# Reshaping a nanobody against a cyanobacterial nucleotidyltransferase domain

The target is a nucleotidyltransferase domain-containing protein from Cyanobacteriota. The binder is a nanobody of 126 residues.

Target sequence: MKPMPADKMQAYIETARKRQQHLQEQLRQRQTQGIELAKVAARILRETFGVSRVVLFGSILDAAAFHENSDLDIAVWDLPPADYIEAVARLLELSEFSIDLVPAELASPHVQAAIEQGMPL

Starting nanobody: QVQLVESGGGLVQAGGSLRLSCAASGNIYNFIGTGWYRQTPGSQRELVATILRDAGTGAGNTNYVDSVKGRFTISGDNAKNTVYLQMSSLKPEDTAVYYCNLLTRDGPTGKQRLYWGQGTQVTVSS

Modelled complex:
Amino acid sequence: MKPMPADKMQAYIETARKRQQHLQEQLRQRQTQGIELAKVAARILRETFGVSRVVLFGSILDAAAFHENSDLDIAVWDLPPADYIEAVARLLELSEFSIDLVPAELASPHVQAAIEQGMPL
Amino acid sequence: QVQLVESGGGLVQAGGSLRLSCAASGNIYNFIGTGWYRQTPGSQRELVATILRDAGTGAGNTNYVDSVKGRFTISGDNAKNTVYLQMSSLKPEDTAVYYCNLLTRDGPTGKQRLYWGQGTQVTVSS
């Protein structure tokens, strides 16, 4: 086994660093796009479905936890139960983001705690 | 992946009964909701009936459009991964393509998934 020359090893390390920086920038851009999409979703929820309050929560707000395939977690108040599935369908049509629509009144205590630390929309 | 197959549609005389079935295949880990919808040509899809799981109590809460209350009953059989729509006192106005759906949370990813069936025709003659 031949050791790799130090200058070739350094080139591999530099290429890996540049690739990781590019991926992190793409993730930040996707995170920003997700927050803007959530604002659009909040408008639809209020105007079409009569929702009174909307909160964005979950990994989209935490850069360390956010991944390329992360959901948009959206909590809503006063969504009529009969409209829930249609509201989900309407939000899923907005983009390629996966949207997790949570009726806050029905959320578990763990989820309610996450909603309390969320971003009001 | 989940697939939904509706069955039980057909031609029936006014006043008659039909039972629609919607069988789900695949792994359904976290049931959130299911429903029946109907659509006539040239109209938007209309809610007929839904069951939504209440996360706090675990109970299924049913909802119906006013025009079918007292005549239609939505129910589920968890052992068969099947939801039913029992339709009675059928009227010509109930003529439509009936679709079921299923809203779940994917176990591995935690993402909400909405699945639709292909539809089954119900035709009510006078």
């Amino acid at each position: 086994m031949k050791p790799m020359p130090a200058d070739k090893m350094q080139a591999y390390i530099e290429t890996a660093r540049k690739r990781q920086q590019h991926l992190q920038e793409q993730l930040r851009q996707r995170q920003t796009q997700g927050i803007e999409l959530a604002k659009v979703a909040a408008r639809i929820l209020r105007e079409t479905f009569g929702v009174s309050r909307v909160v964005l929560f979950g990994s989209i707000l935490d850069a360390a936890a956010f991944h390329e395939n992360s959901d948009l977690d959206i909590a809503v108040w006063d969504l009529p139960p009969a409209d829930y599935i249609e509201a989900v369908a309407r939000l899923l049509e907005l983009s390629e983001f996966s949207i997790d629509l949570v009726p806050a009144e029905l959320a578990s205590p763990h989820v309610q705690a996450a909603i309390e630390q969320g971003m009001p929309l | 992946q989940v697939q939904l197959v509706e069955s039980g549609g057909g031609l029936v005389q006014a006043g008659g009964s039909l039972r629609l079935s919607c069988a789900a295949s695949g792994n359904i880990y976290n049931f959130i909701g299911t429903g029946w919808y109907r659509q006539t040509p040239g109209s938007q899809r209309e809610l007929v009936a839904t069951i939504l799981r209440d996360a706090g109590t675990g109970a299924g809460n049913t909802n119906y459009v006013d025009s079918v209350k007292g005549r239609f009953t939505i129910s589920g059989d968890n052992a068969k991964n099947t939801v039913y729509l029992q339709m009675s006192s059928l009227k010509p106005e109930d003529t439509a393509v009936y679709y079921c759906n299923l809203l779940t949370r994917d176990g591995p990813t935690g993402k909400q998934r909405l699945y639709w069936g292909q539809g089954t025709q119900v035709t009510v003659s006078s």

Numbering is sequential along each chain and follows no antibody scheme. The starting nanobody sits against a target helix bearing hydrophobic Tyr84, Ile85, Val88 and Ala89, beside a strand bearing acidic Asp100. Every structure and binding outcome here is a computer prediction, with no assay behind it.

Substitutions are always in the nanobody, and each variant is compared with the parent, the best design so far.

## 1. Gly33Tyr + Gln112His

Should Gly33Tyr + Gln112His be adopted, the target is predicted to be held far more weakly. In the parent, CDR1's Gly33 grazes target Ile85, while CDR3's Gln112 hydrogen-bonds to target Tyr84, Asp100 and the Leu101 backbone. The variant cannot be placed reliably. Tyrosine may crowd the helix, or histidine may fail to reproduce those bonds.

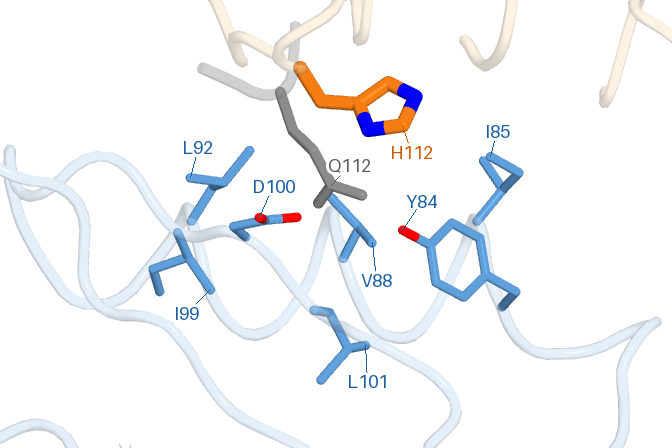
Gln112His near target Tyr84, Asp100 and Leu101, with the old side chain gray, the new one orange and target residues blue. In every panel, a dashed line is a polar contact in that particular model; the discussion ignores those that don't recur across predictions.

## 2. Gly58Leu + Lys111Arg

The predicted outcome of Gly58Leu + Lys111Arg is essentially no change in engagement. Position 58 in CDR2 makes no lasting contact either way. In CDR3, Lys111 rests against target Ser98; arginine keeps that contact and adds a salt bridge to Asp71 and hydrogen bonds to Ser98 and the Asn69 backbone. These additions bring no evident gain, and the parent stays.

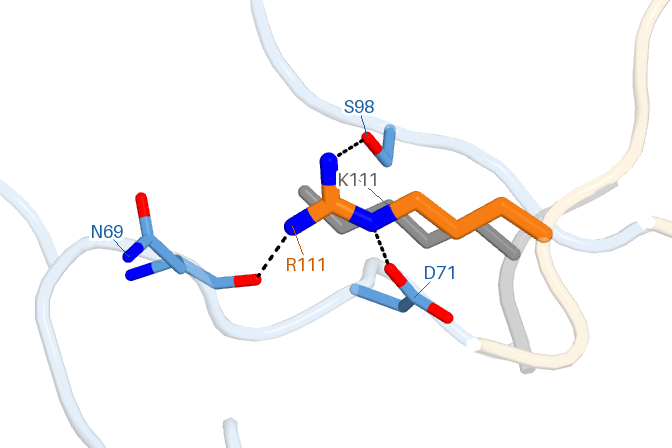
Lys111Arg beside target Asn69, Asp71 and Ser98.

## 3. Gly33Ala + Leu103Phe

Consider Gly33Ala + Leu103Phe. It hurts predicted binding. The parent's Leu103, in CDR3, lies against target Tyr84 and Val88, and the variant has no dependable pose. Phenylalanine may be too bulky here, though Gly33 beside target Ile85 may equally lack room for a methyl group.

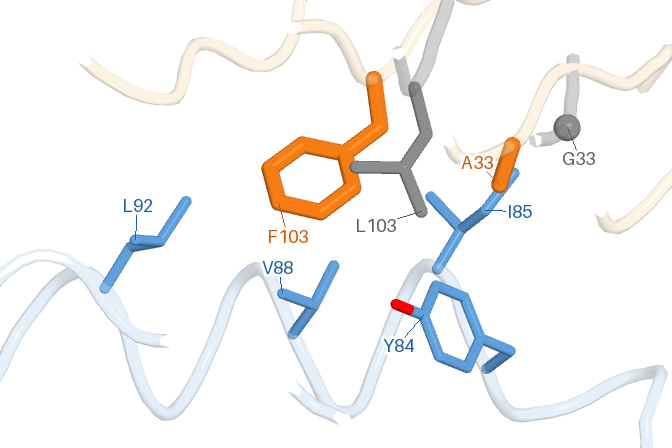
Leu103Phe and Gly33Ala near target Tyr84, Ile85 and Val88.

## 4. Lys111Arg + Gln112Leu + Arg113Gln

With Lys111Arg + Gln112Leu + Arg113Gln, the target is expected to be held more tightly. Arg111 repeats its contacts from variant 2, and position 113 has no stable partner before or after. Leu112 trades glutamine's hydrogen bonds for hydrophobic contact with target Val88, while the nanobody's Leu103 gains target Ile85.

Since Arg111 came with no gain earlier, better hydrophobic packing is a plausible cause, although no substitution is isolated. This variant becomes the parent.

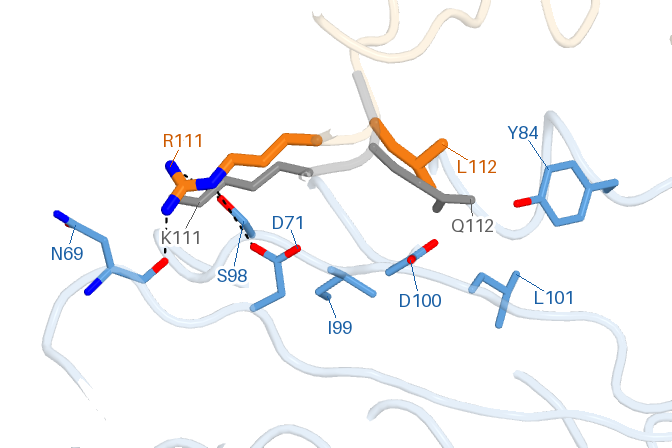
Gln112Leu and Lys111Arg near target Asn69, Asp71, Tyr84, Ser98 and Asp100.

## 5. Arg105Ile + Gly110Ala

The computed outcome of Arg105Ile + Gly110Ala, both in CDR3, is improved engagement. Ile105 gives up arginine's salt bridge to target Asp100 and brushes Leu106. Ala110 settles against target Leu106 and Ala107, where glycine had no steady contact.

The pose shifts. Nanobody Tyr37 meets target Ile85, the Pro108 backbone hydrogen-bonds to target Ser108, and Arg111 pairs with target Asp73. The nanobody's Asn63 leaves target Ala82, its Leu103 leaves Val88, and its Arg111 leaves Asn69. The new arrangement apparently outweighs these losses, and this variant becomes the parent.

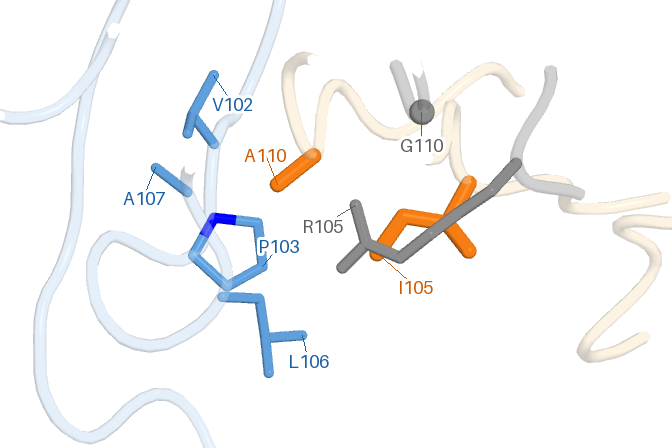
Gly110Ala and Arg105Ile near target Leu106 and Ala107, with the old binder laid onto the new pose.

## 6. Ile51Lys + Leu103Ala

Consider Ile51Lys + Leu103Ala. It badly hurts predicted binding, leaving no trustworthy pose. Alanine probably cannot cover target Tyr84 and Ile85 as Leu103 does. Lysine also puts a charge at a CDR2 position that only skims target Ile85 and may help support the nanobody's fold.

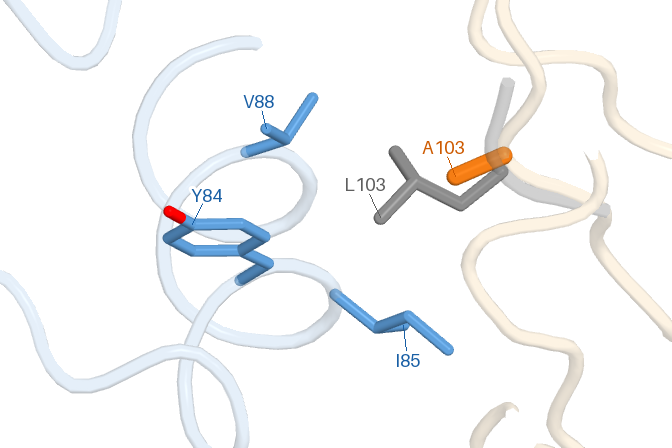
Leu103Ala beside target Tyr84, Ile85 and Val88, with the variant laid onto the parent's pose.

## 7. Leu52Gln + Arg111Ser + Leu112Thr

Should Leu52Gln + Arg111Ser + Leu112Thr be adopted, the modelled hold becomes far weaker. In the parent, CDR2's Leu52 covers target Ala82 and Ile85, and Arg111 forms salt bridges with target Asp73 and Asp100. Leu112 nestles against target Tyr84, Val88 and Pro103, its backbone bonding to that of Leu101. The variant's placement is uncertain, plausibly because neutral polar side chains supply neither the hydrophobic cover nor the charge.

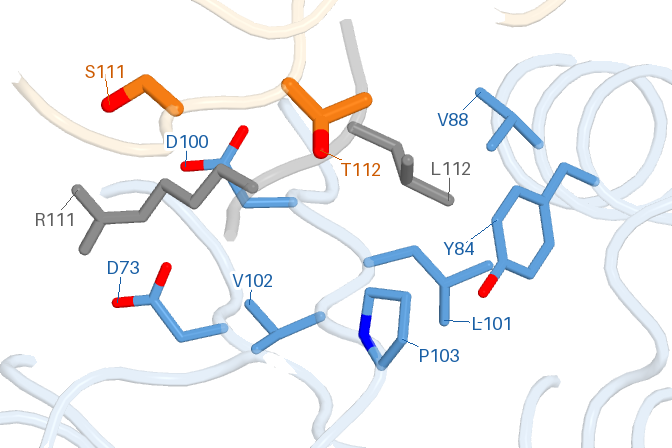
Leu112Thr and Arg111Ser near target Asp73, Tyr84, Val88 and Asp100, with the variant laid onto the parent's pose.

## 8. Pro108His + Leu112Ile

The predicted outcome of Pro108His + Leu112Ile is a large loss of engagement. No reliable pose emerges. Isoleucine is as hydrophobic as leucine but branches nearer the backbone, which may spoil the fit against target Tyr84, Val88 and Pro103. Removing proline could also loosen the stretch of CDR3 that bonds to target Ser108.

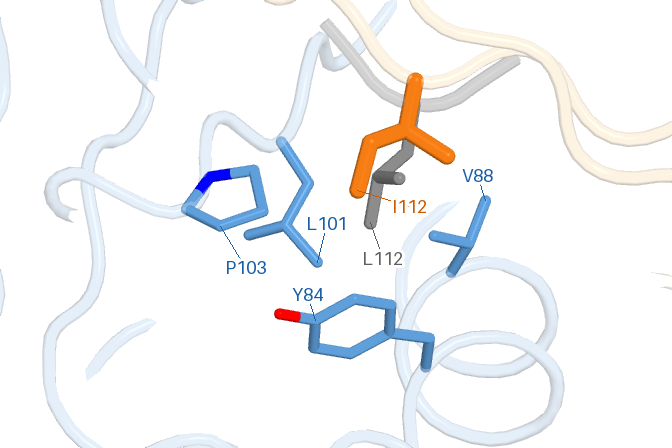
Leu112Ile among target Tyr84, Val88, Leu101 and Pro103.

## 9. Thr34Pro + Leu112Gly

Consider Thr34Pro + Leu112Gly. It sharply reduces predicted binding, and the nanobody finds no convincing position. Glycine removes the side chain lying against target Tyr84, Val88 and Pro103. Thr34 makes only glancing contact with target Ile85, but proline could distort the CDR1 backbone.

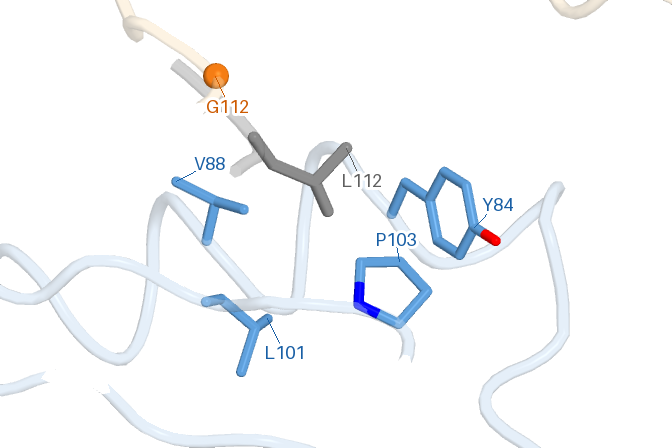
Leu112Gly near target Tyr84, Val88 and Pro103, with the variant laid onto the parent's pose.

## 10. Leu103Val + Thr109Ile

With Leu103Val + Thr109Ile, the target is expected to be held much more weakly. The shorter Val103 keeps target Ile85 but loses Tyr84. CDR3's Thr109 sits against target Val111, whereas isoleucine only skims Val102, Ala107 and Val111. Nanobody Leu52 also loses target Ile85, and Arg111 loses its bridge to target Asp73. Hydrophobicity seems insufficient without a matching shape.

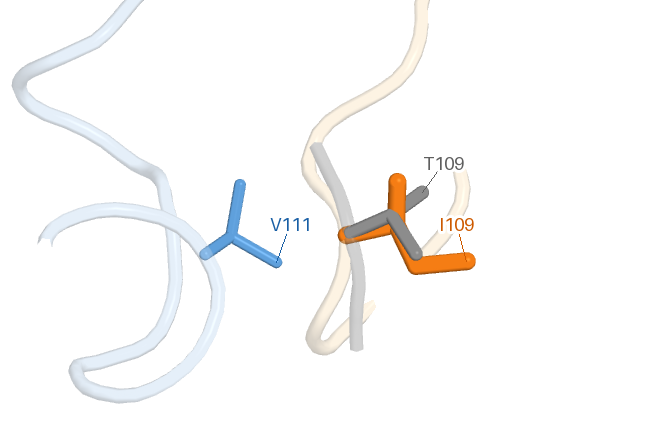
Thr109Ile beside target Val111.

## 11. Leu52Val + Gly107Thr

The modelled outcome of Leu52Val + Gly107Thr is improved engagement. Leu52 contacts target Ala82 and Ile85, while valine fits against Pro81, Tyr84 and Ile85. Position 107 in CDR3 has no lasting contact either way. Nanobody Tyr37 now meets and hydrogen-bonds to target Glu86, and Ala55 reaches target Leu106.

The compact valine may let the helix seat better, though threonine could contribute by stiffening CDR3. This variant becomes the parent.

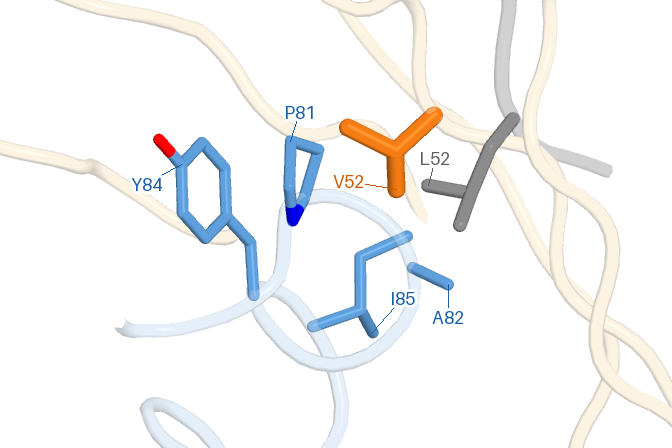
Leu52Val against target Pro81, Ala82, Tyr84 and Ile85.

## 12. Arg53Tyr + Gln113Gly + Leu114Tyr

Consider Arg53Tyr + Gln113Gly + Leu114Tyr. It greatly weakens predicted binding. Position 53 loses its faint contact with target Pro81, and glycine removes the hydrogen bond that Gln113 now makes to target Asp100. Tyr114 keeps leucine's contacts with target Ile85, Val88 and Ala89, adding Leu92 and a hydrogen bond to the Ile85 backbone.

However, nanobody Tyr37 loses target Glu86, and Val52 loses target Tyr84. The larger ring at 114 may gain local contacts at its neighbors' expense.

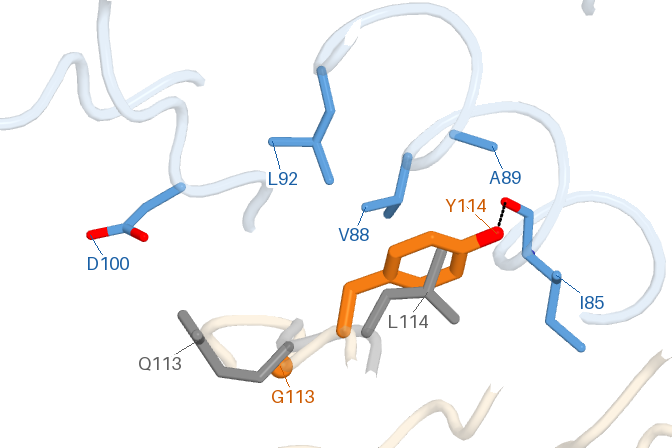
Leu114Tyr and Gln113Gly near target Ile85, Val88, Ala89, Leu92 and Asp100.

## 13. Val52Gly + Arg53Ser + Leu114Gly

Should Val52Gly + Arg53Ser + Leu114Gly be adopted, the predicted hold becomes far weaker. Of valine's contacts, Gly52 retains only a trace with target Ile85. Ser53 and Gly114 have no steady partners.

The pose shifts, bringing nanobody Ile32 onto target Ile85 and Leu47 onto target Ala89 and Glu93, while Tyr37 loses target Ile85 and Glu86. Stripping hydrophobic side chains from both CDR2 and CDR3 probably lets the helix slide.

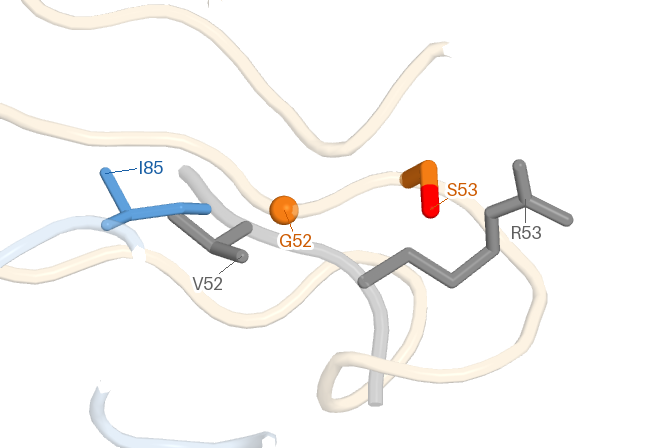
Val52Gly and Arg53Ser near target Ile85, with the old binder laid onto the new pose.

## 14. Pro108Ala + Thr109Ile + Ala110Ile

The computed outcome of Pro108Ala + Thr109Ile + Ala110Ile is a large loss of engagement. Ala108 loses the backbone hydrogen bonds to target Ser108, and Ile109 again only brushes target Val111. Ile110 reaches the same target residues as alanine, Leu106 and Ala107. Nanobody Ile105 also loses target Leu106, and Gln113 loses target Asp100. This part of CDR3 appears to depend on a precise backbone shape.

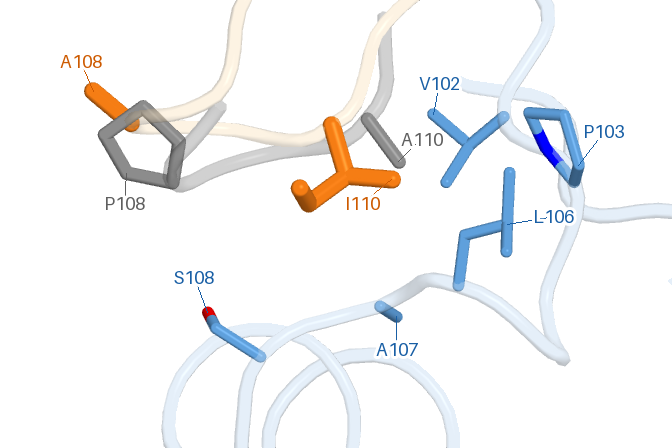
Ala110Ile and Pro108Ala near target Leu106, Ala107 and Ser108.

## 15. Ile32Pro + Leu103Ala + Pro108Gly

Consider Ile32Pro + Leu103Ala + Pro108Gly. It severely hurts predicted binding, and the pose is unresolved. CDR1's Ile32 and CDR3's Leu103 both lean on target Tyr84 in the parent, so changing both may uncover that ring. Glycine could also make the backbone facing target Ser108 too flexible.

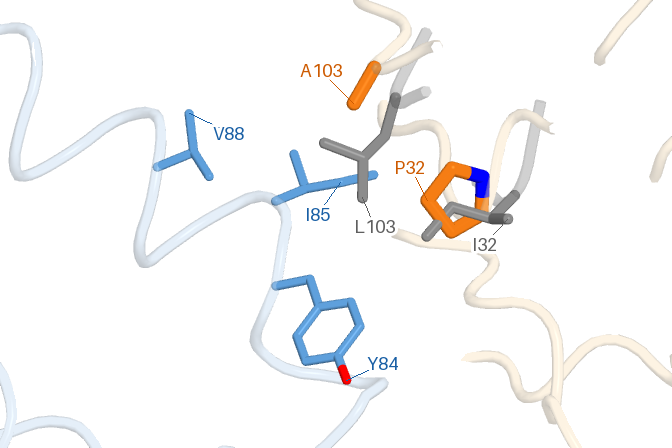
Leu103Ala and Ile32Pro near target Tyr84, Ile85 and Val88, with the variant laid onto the parent's pose.

## 16. Val52Phe + Leu103Ile

With Val52Phe + Leu103Ile, the target is expected to be held far more weakly. Both parent residues contact target Tyr84 and Ile85, and the variant cannot be positioned with confidence. Phenylalanine may overfill valine's space, or isoleucine may branch in the wrong place.

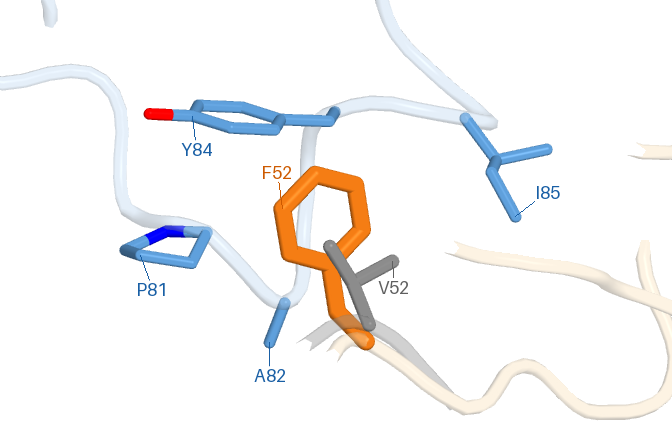
Val52Phe beside target Pro81, Tyr84 and Ile85, with the variant laid onto the parent's pose.

## 17. Thr34Val + Leu114Val

The predicted outcome of Thr34Val + Leu114Val is a large loss of engagement. Position 34 grazes target Ile85 as before. Val114 only skims target Val88 and Leu92, giving up leucine's firm contact with Ile85, Val88 and Ala89. Nanobody Leu103 gains target Val88, but Tyr37 loses target Ile85 and Glu86. Valine is probably too short at 114.

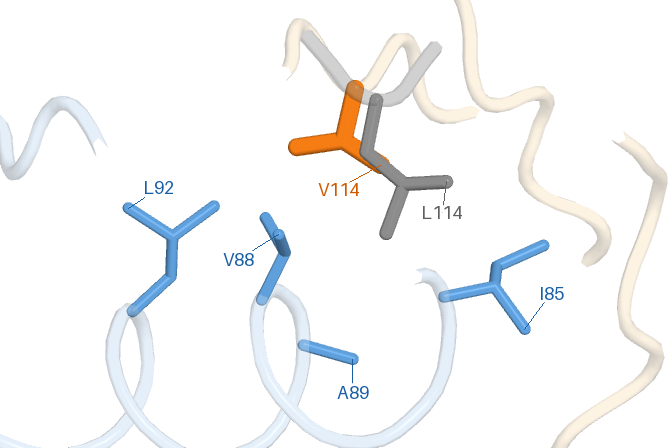
Leu114Val beside target Ile85, Val88, Ala89 and Leu92.

## What this target wants from a binder

The best design is variant 11, carrying Leu52Val + Arg105Ile + Gly107Thr + Gly110Ala + Lys111Arg + Gln112Leu + Arg113Gln. Its interface is modelled with confidence, and its predicted binding is far better than that of the start.

Final nanobody: QVQLVESGGGLVQAGGSLRLSCAASGNIYNFIGTGWYRQTPGSQRELVATIVRDAGTGAGNTNYVDSVKGRFTISGDNAKNTVYLQMSSLKPEDTAVYYCNLLTIDTPTARLQLYWGQGTQVTVSS

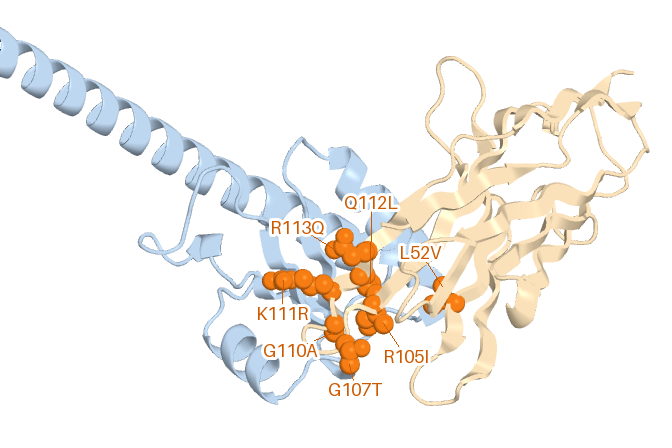
The final complex, with the target pale blue, the binder pale orange and side chains that differ from the start as orange spheres.

The predictions favor closely fitted aliphatic side chains over the target's Tyr84, Ile85, Val88 and Ala89: a compact valine at nanobody position 52 and leucines at 103, 112 and 114. Nanobody Ile32 adds cover on target Tyr84, while framework Tyr37 lies on the helix and hydrogen-bonds to target Glu86.

Along the target's strands, they favor a positive Arg111 facing Asp73 and Asp100, with Gln113 as a hydrogen-bond partner for Asp100. For the target patch spanning Leu106 to Val111, they favor hydrophobic Ile105, rigid Pro108, and small Thr109 and Ala110.

They disfavor aromatic bulk at nanobody positions 33, 52, 103 and 114, shortening or rebranching the three leucines, and replacing Pro108. Because every variant combines substitutions, these preferences are inferences from recurring patterns.